The surface this binder covers is a largely helical patch on a DUF600 family protein from Brevibacillus, where aromatic side chains lie among polar residues and exposed loop backbone. The binder is a 68-residue miniprotein with three helices. Plausible as they may look, the structures and binding effects described here are computed, not measured.

Target sequence: MNIWEALSNLQKHQMLEGIAKDNEYVQEVYIRWFNGNLYYCEYDGFPTEKFDADIQTLKLYDWSYINLPEYTYVYFKQAYDWLNFGGEIELEIDDKIVAFNSKNLDEKLTWRKIFEGEWRIKN

Starting binder sequence: MIEFDDLVNKLFAQYSEEKGGRPPDLGSAEDKEELLRFLEDMREKMRDVFSEEDLEVLEELIEEVKKL

The two are predicted to dock like this:
């Protein structure tokens, strides 16, 4: 499908996969919703840069939908932004999983957890 | 226990990966302002979640970023 149709129907649990129409050597492009904005992302949903709306380039691709995984692993800053947006995040550390949200802050935050833990957002 | 210099290095490494793997450019006013806004926002919203020790480290990080 074209980029306009693809963007118009993109749901929050999905990402777009763009495959170049006539050039098999061009790498795939992925686009998703993140924190109320469109972002380019990796194939696993990791957001990289804000979508720049370069329509002329995006017209060179055929677009399809791919479901995001239940969780996307991210760095703490991205998890923090997701939490502030109203999303759910989890910390994996010491073989345990701890959920964080704005209403349940029973777990203390430490710099060890921020940098030694693995953070993930719930898509 | 994490040393202050190790925290600064880890923060810069994480920031670089969020920028698509490019080296952090803290000489860039834009990159510095974004990092500072993140740290100051965390100080405001996460004050009650941090321990006193970790909150002091956060204050030091904010001051160091301002000096850059």

The patch has two halves, one around target Tyr75, Phe76, Lys77 and Tyr80, the other running from Lys108 through Trp111 to Phe115. Residues numbered up to 68 below are the binder's, and higher numbers are the target's. Each mutant is made from the current lead, the best design so far, and compared with it.

Q: Leu7, in the binder's first helix, rests against target Trp111 and Phe115. What does L7I do?

A: Predicted binding stays about the same, so the starting design remains the current lead. Ile7 touches both rings, suggesting that either hydrophobic isomer can cover them.

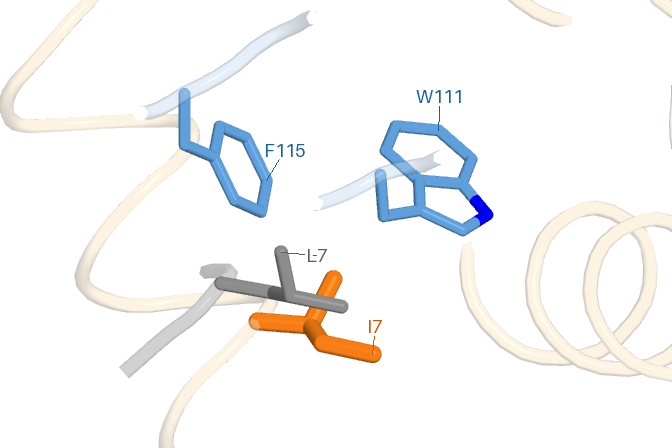
L7I beside target Trp111 and Phe115, with the old side chain in gray, the new one in orange and target residues in blue. Each close-up shows one of several predicted models, with close polar atoms joined by dashes; a bond that most other predictions lack is treated as absent in the text.

Q: Besides Leu7 on its two rings, the binder has loop residue Phe50 against target Leu109, Trp111 and Ile114, while Glu34 in helix 2 has no lasting contact. How does L7D with E34F and F50Y fare?

A: The mutant is predicted to diminish binding and is set aside. It cannot be placed reliably on the target, so its contacts are unknown. A charge at 7 or a hydroxyl at 50 could be costly to bury on this nonpolar surface.

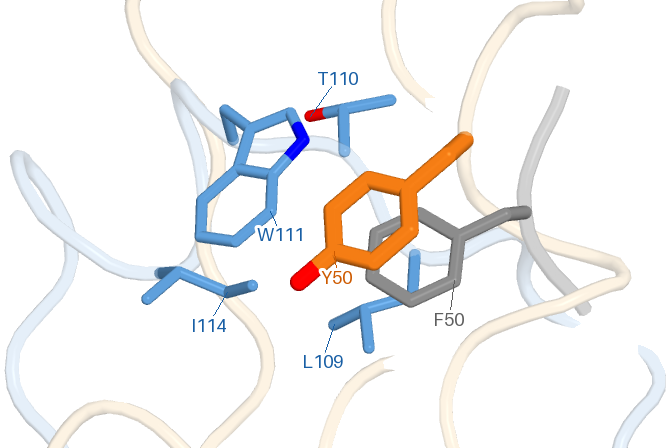
F50Y, overlaid on the earlier design's pose, with target Leu109, Thr110, Trp111 and Ile114.

Q: Glu17 in helix 1 lies against target Tyr75 and hydrogen-bonds to it, and Ser51 in the loop only grazes Leu109. What if E17M and S51E accompany L7I?

A: Together they are predicted to boost binding greatly, and this mutant becomes the current lead. Ile7 keeps both rings, and Met17 contacts Tyr75 without the hydrogen bond. Glu51 lies along Lys108 and Thr110 and makes a backbone-to-backbone hydrogen bond with Leu109, while Val49 loses its contact with Lys108. Since L7I alone was neutral, the gain probably comes from a greasier partner for Tyr75, a closer fit to the target's loop, or both.

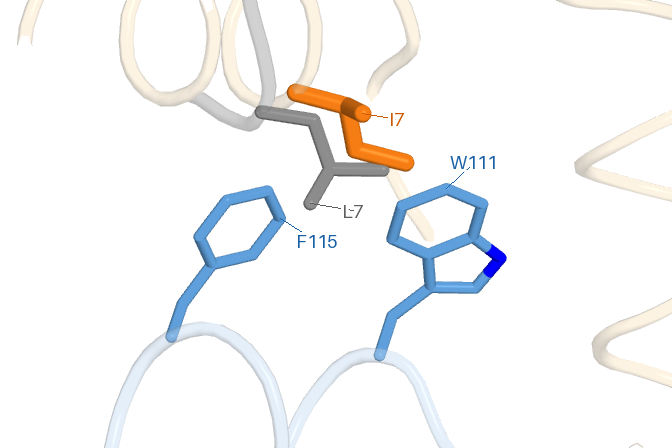
L7I with target Trp111 and Phe115.

Q: Phe38 in helix 2 spans target Phe76, Lys77 and Tyr80. What follows from F38V?

A: This single substitution is predicted to diminish binding sharply and is dropped. No dependable bound arrangement emerges. Valine is probably too short to bridge three residues, and it is also a poorer helix former.

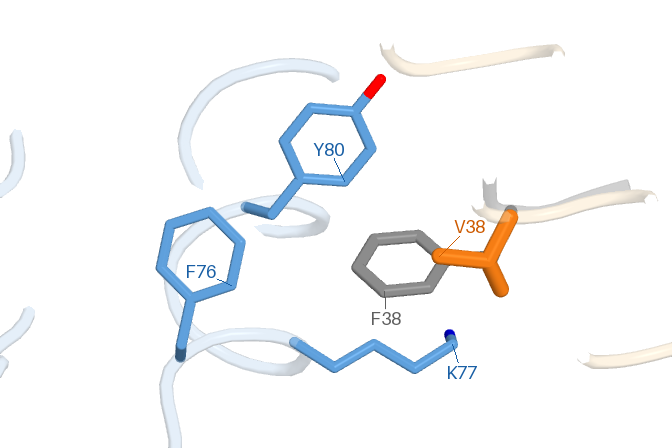
F38V with target Phe76, Lys77 and Tyr80.

Q: Asp54 in helix 3 touches target Thr110 and Trp111, with hydrogen bonds that include one to the Trp111 backbone. How does D54E compare?

A: The longer acid is predicted to diminish binding, so Asp54 stays. Glu54 makes the same contacts, but binder Glu51 no longer touches Thr110. The extra methylene may crowd this corner or make the hydrogen bonds harder to hold.

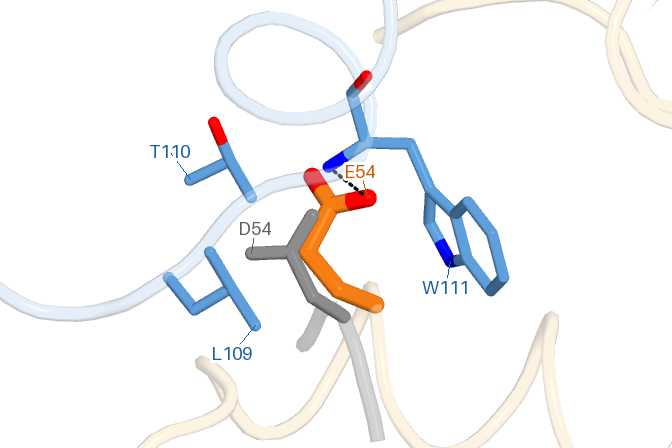
D54E with target Leu109, Thr110 and Trp111.

Q: Lys10 in helix 1 leans on target Phe115, Phe38 sits on Phe76, Lys77 and Tyr80, and Glu51 follows Lys108 to Thr110. What comes of K10L, F38W and E51R?

A: The trio is predicted to diminish binding severely and is not kept. Its position on the target is uncertain. Tryptophan may be too bulky at 38, and arginine puts a positive charge near Lys108, but the effects cannot be separated.

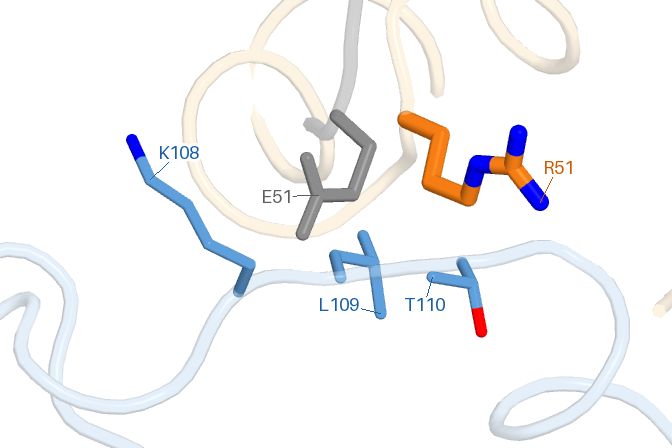
E51R, overlaid on the earlier design's pose, with target Lys108, Leu109 and Thr110.

Q: Met1 and Phe4 make no consistent target contact. Glu18 in helix 1 forms a salt bridge with target Lys77 but also sits near the like-charged Asp81. What is the effect of M1S, F4I and E18M?

A: They are predicted to boost binding, and all three enter the current lead. Ser1 and Ile4 remain off the interface, Met18 spreads over Tyr75, Lys77 and Gln78, and binder Leu11 now reaches Trp111. Wider packing and relief from Asp81 may outweigh the lost salt bridge, although the other two substitutions could contribute.

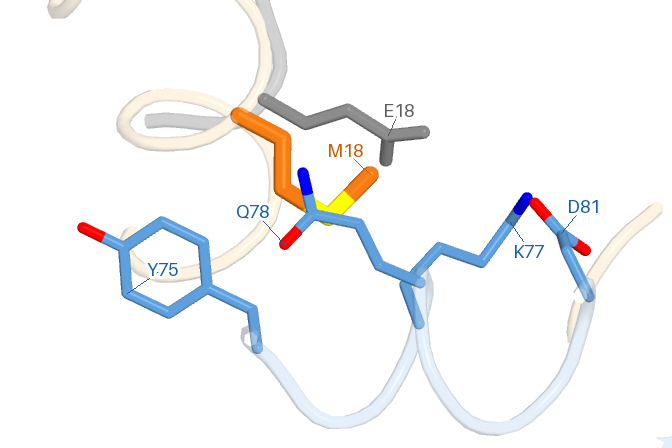
E18M with target Tyr75, Lys77, Gln78 and Asp81.

Q: Val8 in helix 1 has no regular contact with the target. What happens with V8L?

A: A boost in binding is predicted, and Leu8 is carried forward. It makes no regular target contact either, but binder Gln14 gains a hydrogen bond to the Lys77 backbone and Leu11 leaves Trp111. The effect seems indirect: leucine favors a helix more than valine does and may adjust how helix 1 sits.

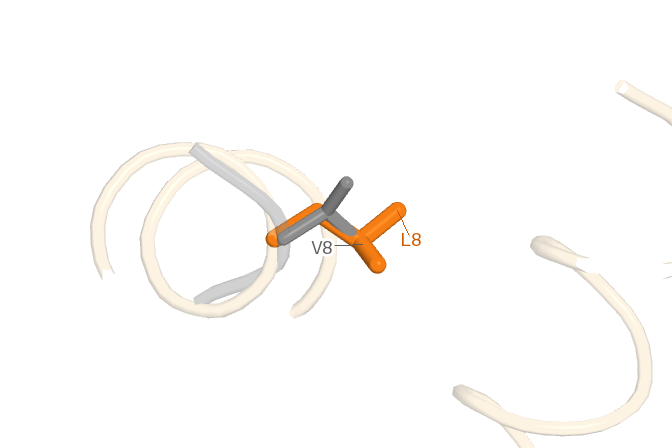
V8L, with no target residue near enough to be drawn.

Q: Asp41 in helix 2 lies against target Tyr80 and hydrogen-bonds to it and to Asn84. Glu51 and Asp54 hold the stretch from Lys108 to Trp111. How do D41Q, E51M and D54N perform?

A: Removing the three acids is predicted to diminish binding strongly, and the current lead stands. Gln41 retains only the bond from its backbone to Tyr80, and Asn54 loses the bond to the Trp111 backbone. Met51 keeps its predecessor's contacts, and Val49 gains one with Leu109. The missing hydrogen bonds at 41 and 54 are the likeliest cause.

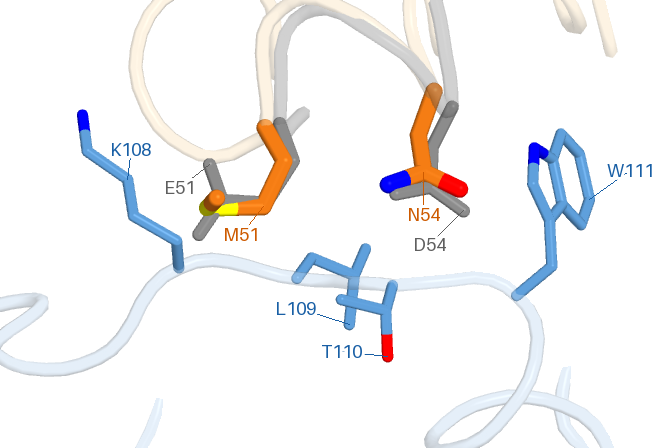
D54N and E51M with target Lys108, Leu109, Thr110 and Trp111.

Q: Phe38 and Asp41 both meet target Tyr80, and the backbone of Asp48, also in helix 2, hydrogen-bonds to Lys108. What about F38Y, D41V and D48E?

A: This combination is predicted to diminish binding by a wide margin and is discarded. Tyr38 touches only Lys77, having left Phe76 and Tyr80. Val41 still touches Tyr80 but has no side-chain hydrogen bonds to offer, and Gln14 loses its bond to Lys77. Glu48 preserves the backbone bond, so suspicion falls mainly on 38 and 41.

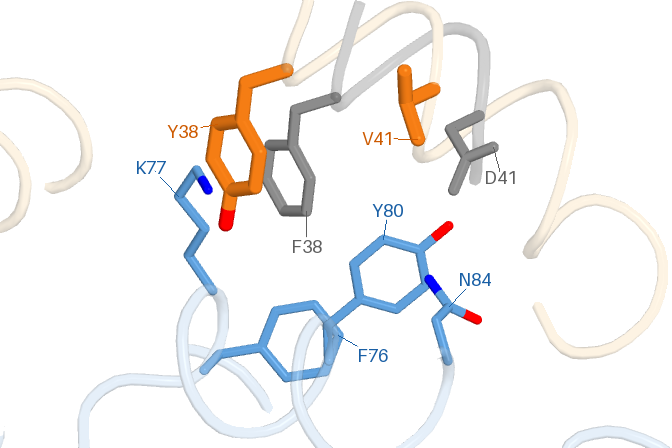
F38Y and D41V with target Phe76, Lys77, Tyr80 and Asn84.

Q: Met18 covers target Tyr75, Lys77 and Gln78, while Phe50 and helix 3's Leu58 both touch Trp111. Where do M18Q, F50Y and L58F lead?

A: Binding is predicted to diminish steeply, and none is adopted. The model finds no convincing placement. Larger side chains at 50 and 58 may crowd Trp111, and glutamine may cover the target less well than methionine.

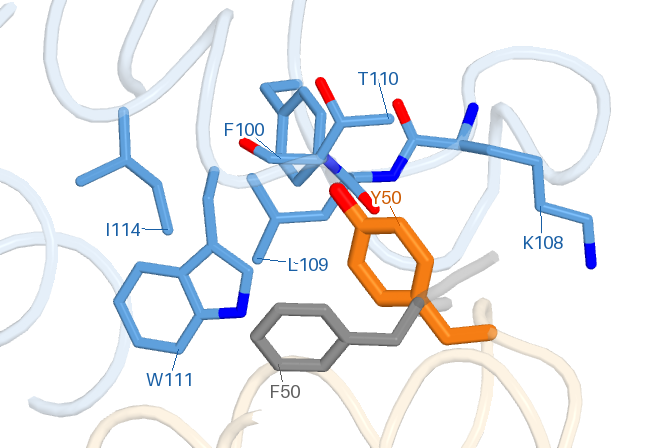
F50Y, overlaid on the earlier design's pose, with target Phe100, Lys108, Leu109, Thr110, Trp111 and Ile114.

Q: With Phe38 still across target Phe76, Lys77 and Tyr80, what does F38L do?

A: Leucine is predicted to diminish binding, though less than valine did, and Phe38 stays. Leu38 reaches Tyr80 alone. Hydrophobicity seems insufficient here without the breadth of a phenyl ring.

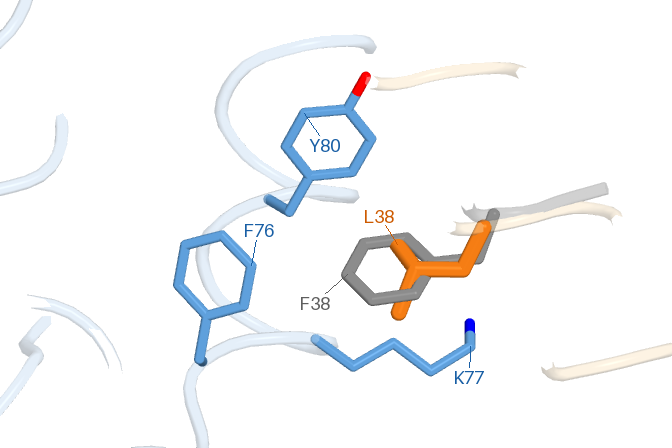
F38L with target Phe76, Lys77 and Tyr80.

Q: Met42 in helix 2 links both halves of the patch, touching target Phe76, Tyr80 and Trp111, and Phe50 and Leu58 also flank Trp111. How do M42E, F50N and L58M turn out?

A: They are predicted to diminish binding heavily and are left behind. There is no trustworthy complex to inspect. A carboxylate amid three aromatic rings would be expensive to strip of water, and asparagine would replace little of Phe50's nonpolar surface.

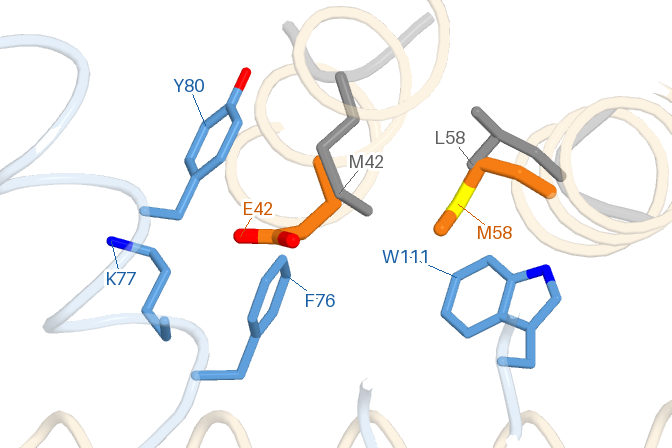
M42E and L58M, overlaid on the earlier design's pose, with target Phe76, Lys77, Tyr80 and Trp111.

Q: Lys67, near the end of helix 3, has no persistent target contact. Does K67R matter?

A: Predicted binding hardly moves, and the current lead is unchanged. Arg67 keeps the same charge and likewise stays off the interface.

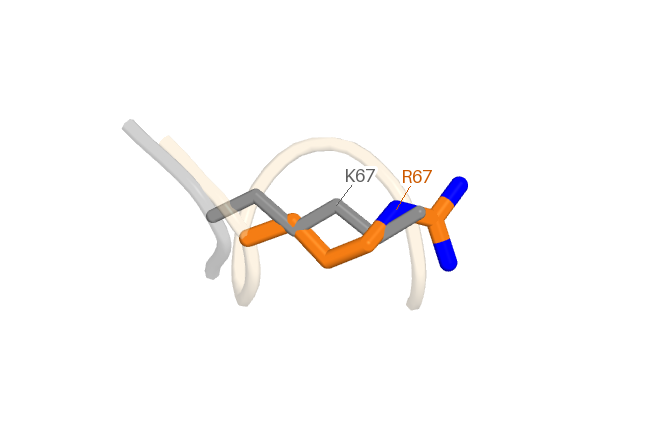
K67R, with no target residue close enough to show.

Q: Leu39 in helix 2 just brushes target Trp111, against which Phe50 and Leu58 both sit. What results from L39E, F50A and L58N?

A: The set is predicted to diminish binding drastically and is rejected. How it would sit on the target is unresolved. All three substitutions remove hydrophobic bulk around Trp111, and they may loosen the binder's own core too.

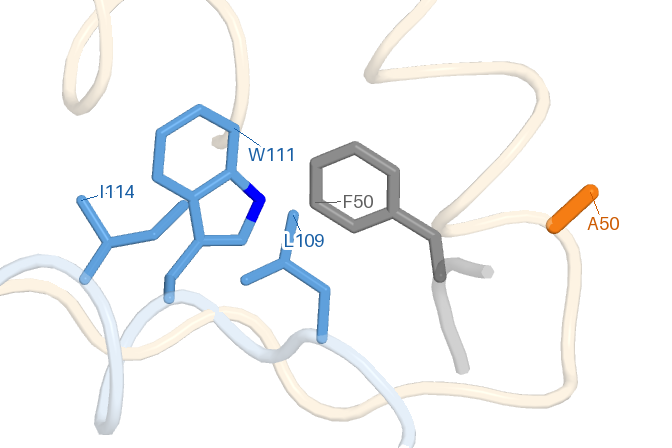
F50A, overlaid on the earlier design's pose, with target Leu109, Trp111 and Ile114.

Q: Asn9 in helix 1 makes no sustained contact with the target. What does N9K bring?

A: It is predicted to leave binding much as it was, and Asn9 is retained. Lys9 finds no target partner, which probably explains why the added charge matters little.

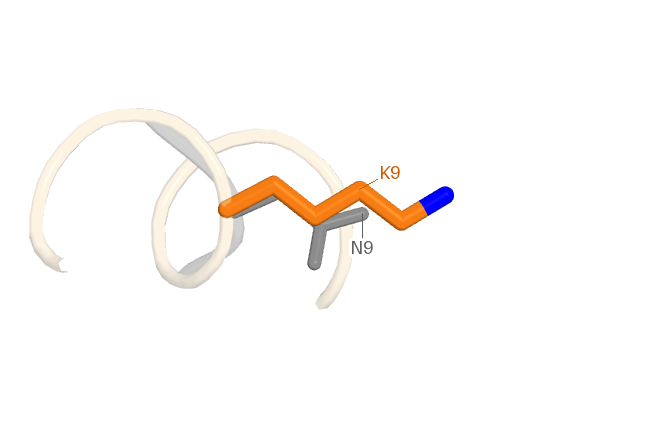
N9K, with no target residue within drawing range.

Q: Glu51 lies along target Lys108 and Thr110, its backbone bonded to that of Leu109. What happens with E51Q?

A: No real change in binding is predicted, so Glu51 remains. Gln51 reproduces all these contacts, suggesting that side-chain reach and the backbone bond count for more than negative charge.

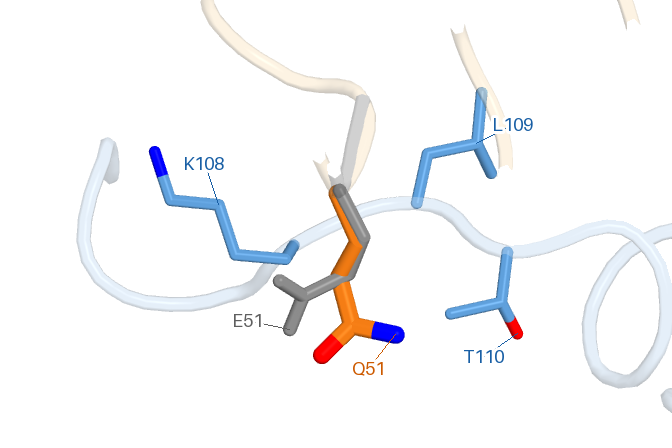
E51Q with target Lys108, Leu109 and Thr110.

Q: Ile7 touches target Trp111 and Phe115, Tyr15 in helix 1 rests on Lys77, and Glu51 is beside Lys108. How do I7F, Y15A and E51K fare?

A: This mutant is predicted to diminish binding and goes no further. Phe7 and Lys51 keep their predecessors' contacts, but Ala15 leaves Lys77, Gln14 loses its bond there, and Met42 loses Trp111. A bulkier residue at 7 might shift the helices, or Lys51 might be repelled by Lys108.

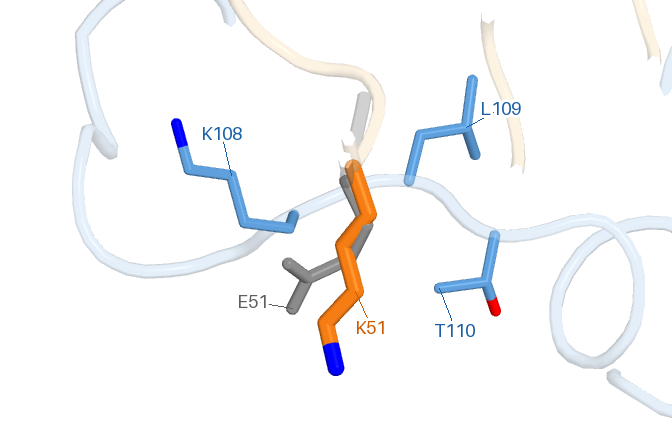
E51K with target Lys108, Leu109 and Thr110.

Q: Tyr15 has target Lys77 as its only partner. What does Y15G do?

A: Binding is predicted to hold roughly level, and the current lead is kept. Gly15 has no steady contact, and its neighbors rearrange. Binder Gln14 and Met17 leave Tyr75, and Gln14 loses its Lys77 bond. In exchange, Ser16 bonds backbone to backbone with Lys77, Met17 meets Phe76, and Lys10 forms a salt bridge with Glu116. These gains may offset the losses.

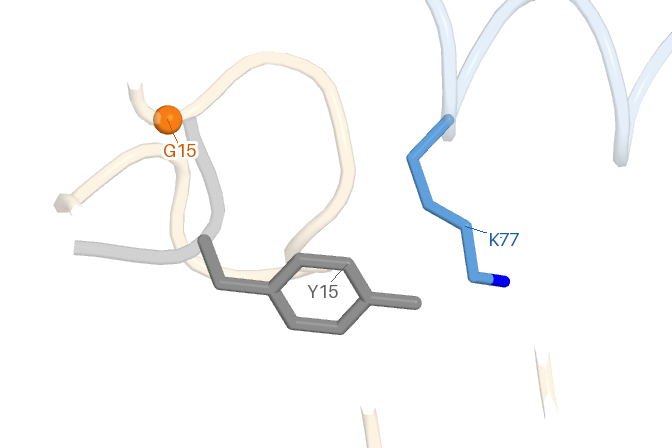
Y15G with target Lys77.

The best design overall carries M1S, F4I, L7I, V8L, E17M, E18M and S51E. It is predicted to bind far better than the starting design, with a confidently modelled interface.

Final binder sequence: SIEIDDILNKLFAQYSMMKGGRPPDLGSAEDKEELLRFLEDMREKMRDVFEEEDLEVLEELIEEVKKL

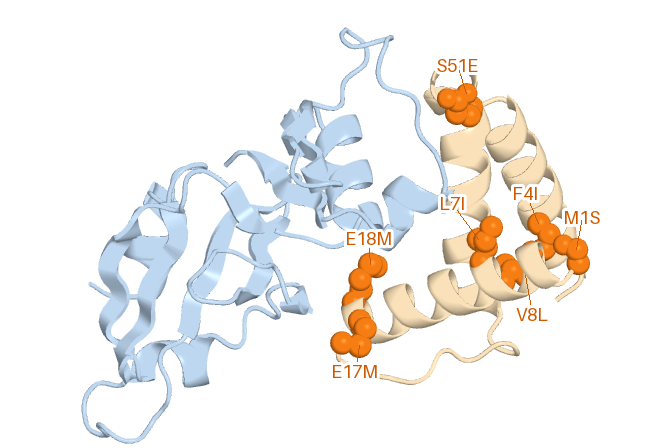
The whole final complex, with the target in pale blue, the binder in pale orange and side chains that differ from the start as orange spheres.

For this target, the predictions favor hydrophobic cover over the aromatic residues, edged with well-placed hydrogen bonds. Binder position 38 has the clearest preference: phenylalanine across target Phe76, Lys77 and Tyr80, with smaller aliphatic side chains to be avoided. Target Trp111 is surrounded by leucine or isoleucine at binder position 7 and by Met42, Phe50 and Leu58. Polar or charged replacements there look unfavorable, though they were only tried in combinations.

At the edges, the predictions favor the short acids Asp41, facing target Tyr80 and Asn84, and Asp54, facing the Trp111 backbone, where even glutamate does worse. Methionines at binder positions 17 and 18 appear to suit the surface around target Tyr75. Position 51 takes glutamate or glutamine along the target's loop, whereas positive charges there appeared only in mutants with weaker predicted binding. Binder positions 9, 15 and 67 tolerate the single substitutions tried, while leucine at 8 shows that a residue outside the interface can still boost predicted binding.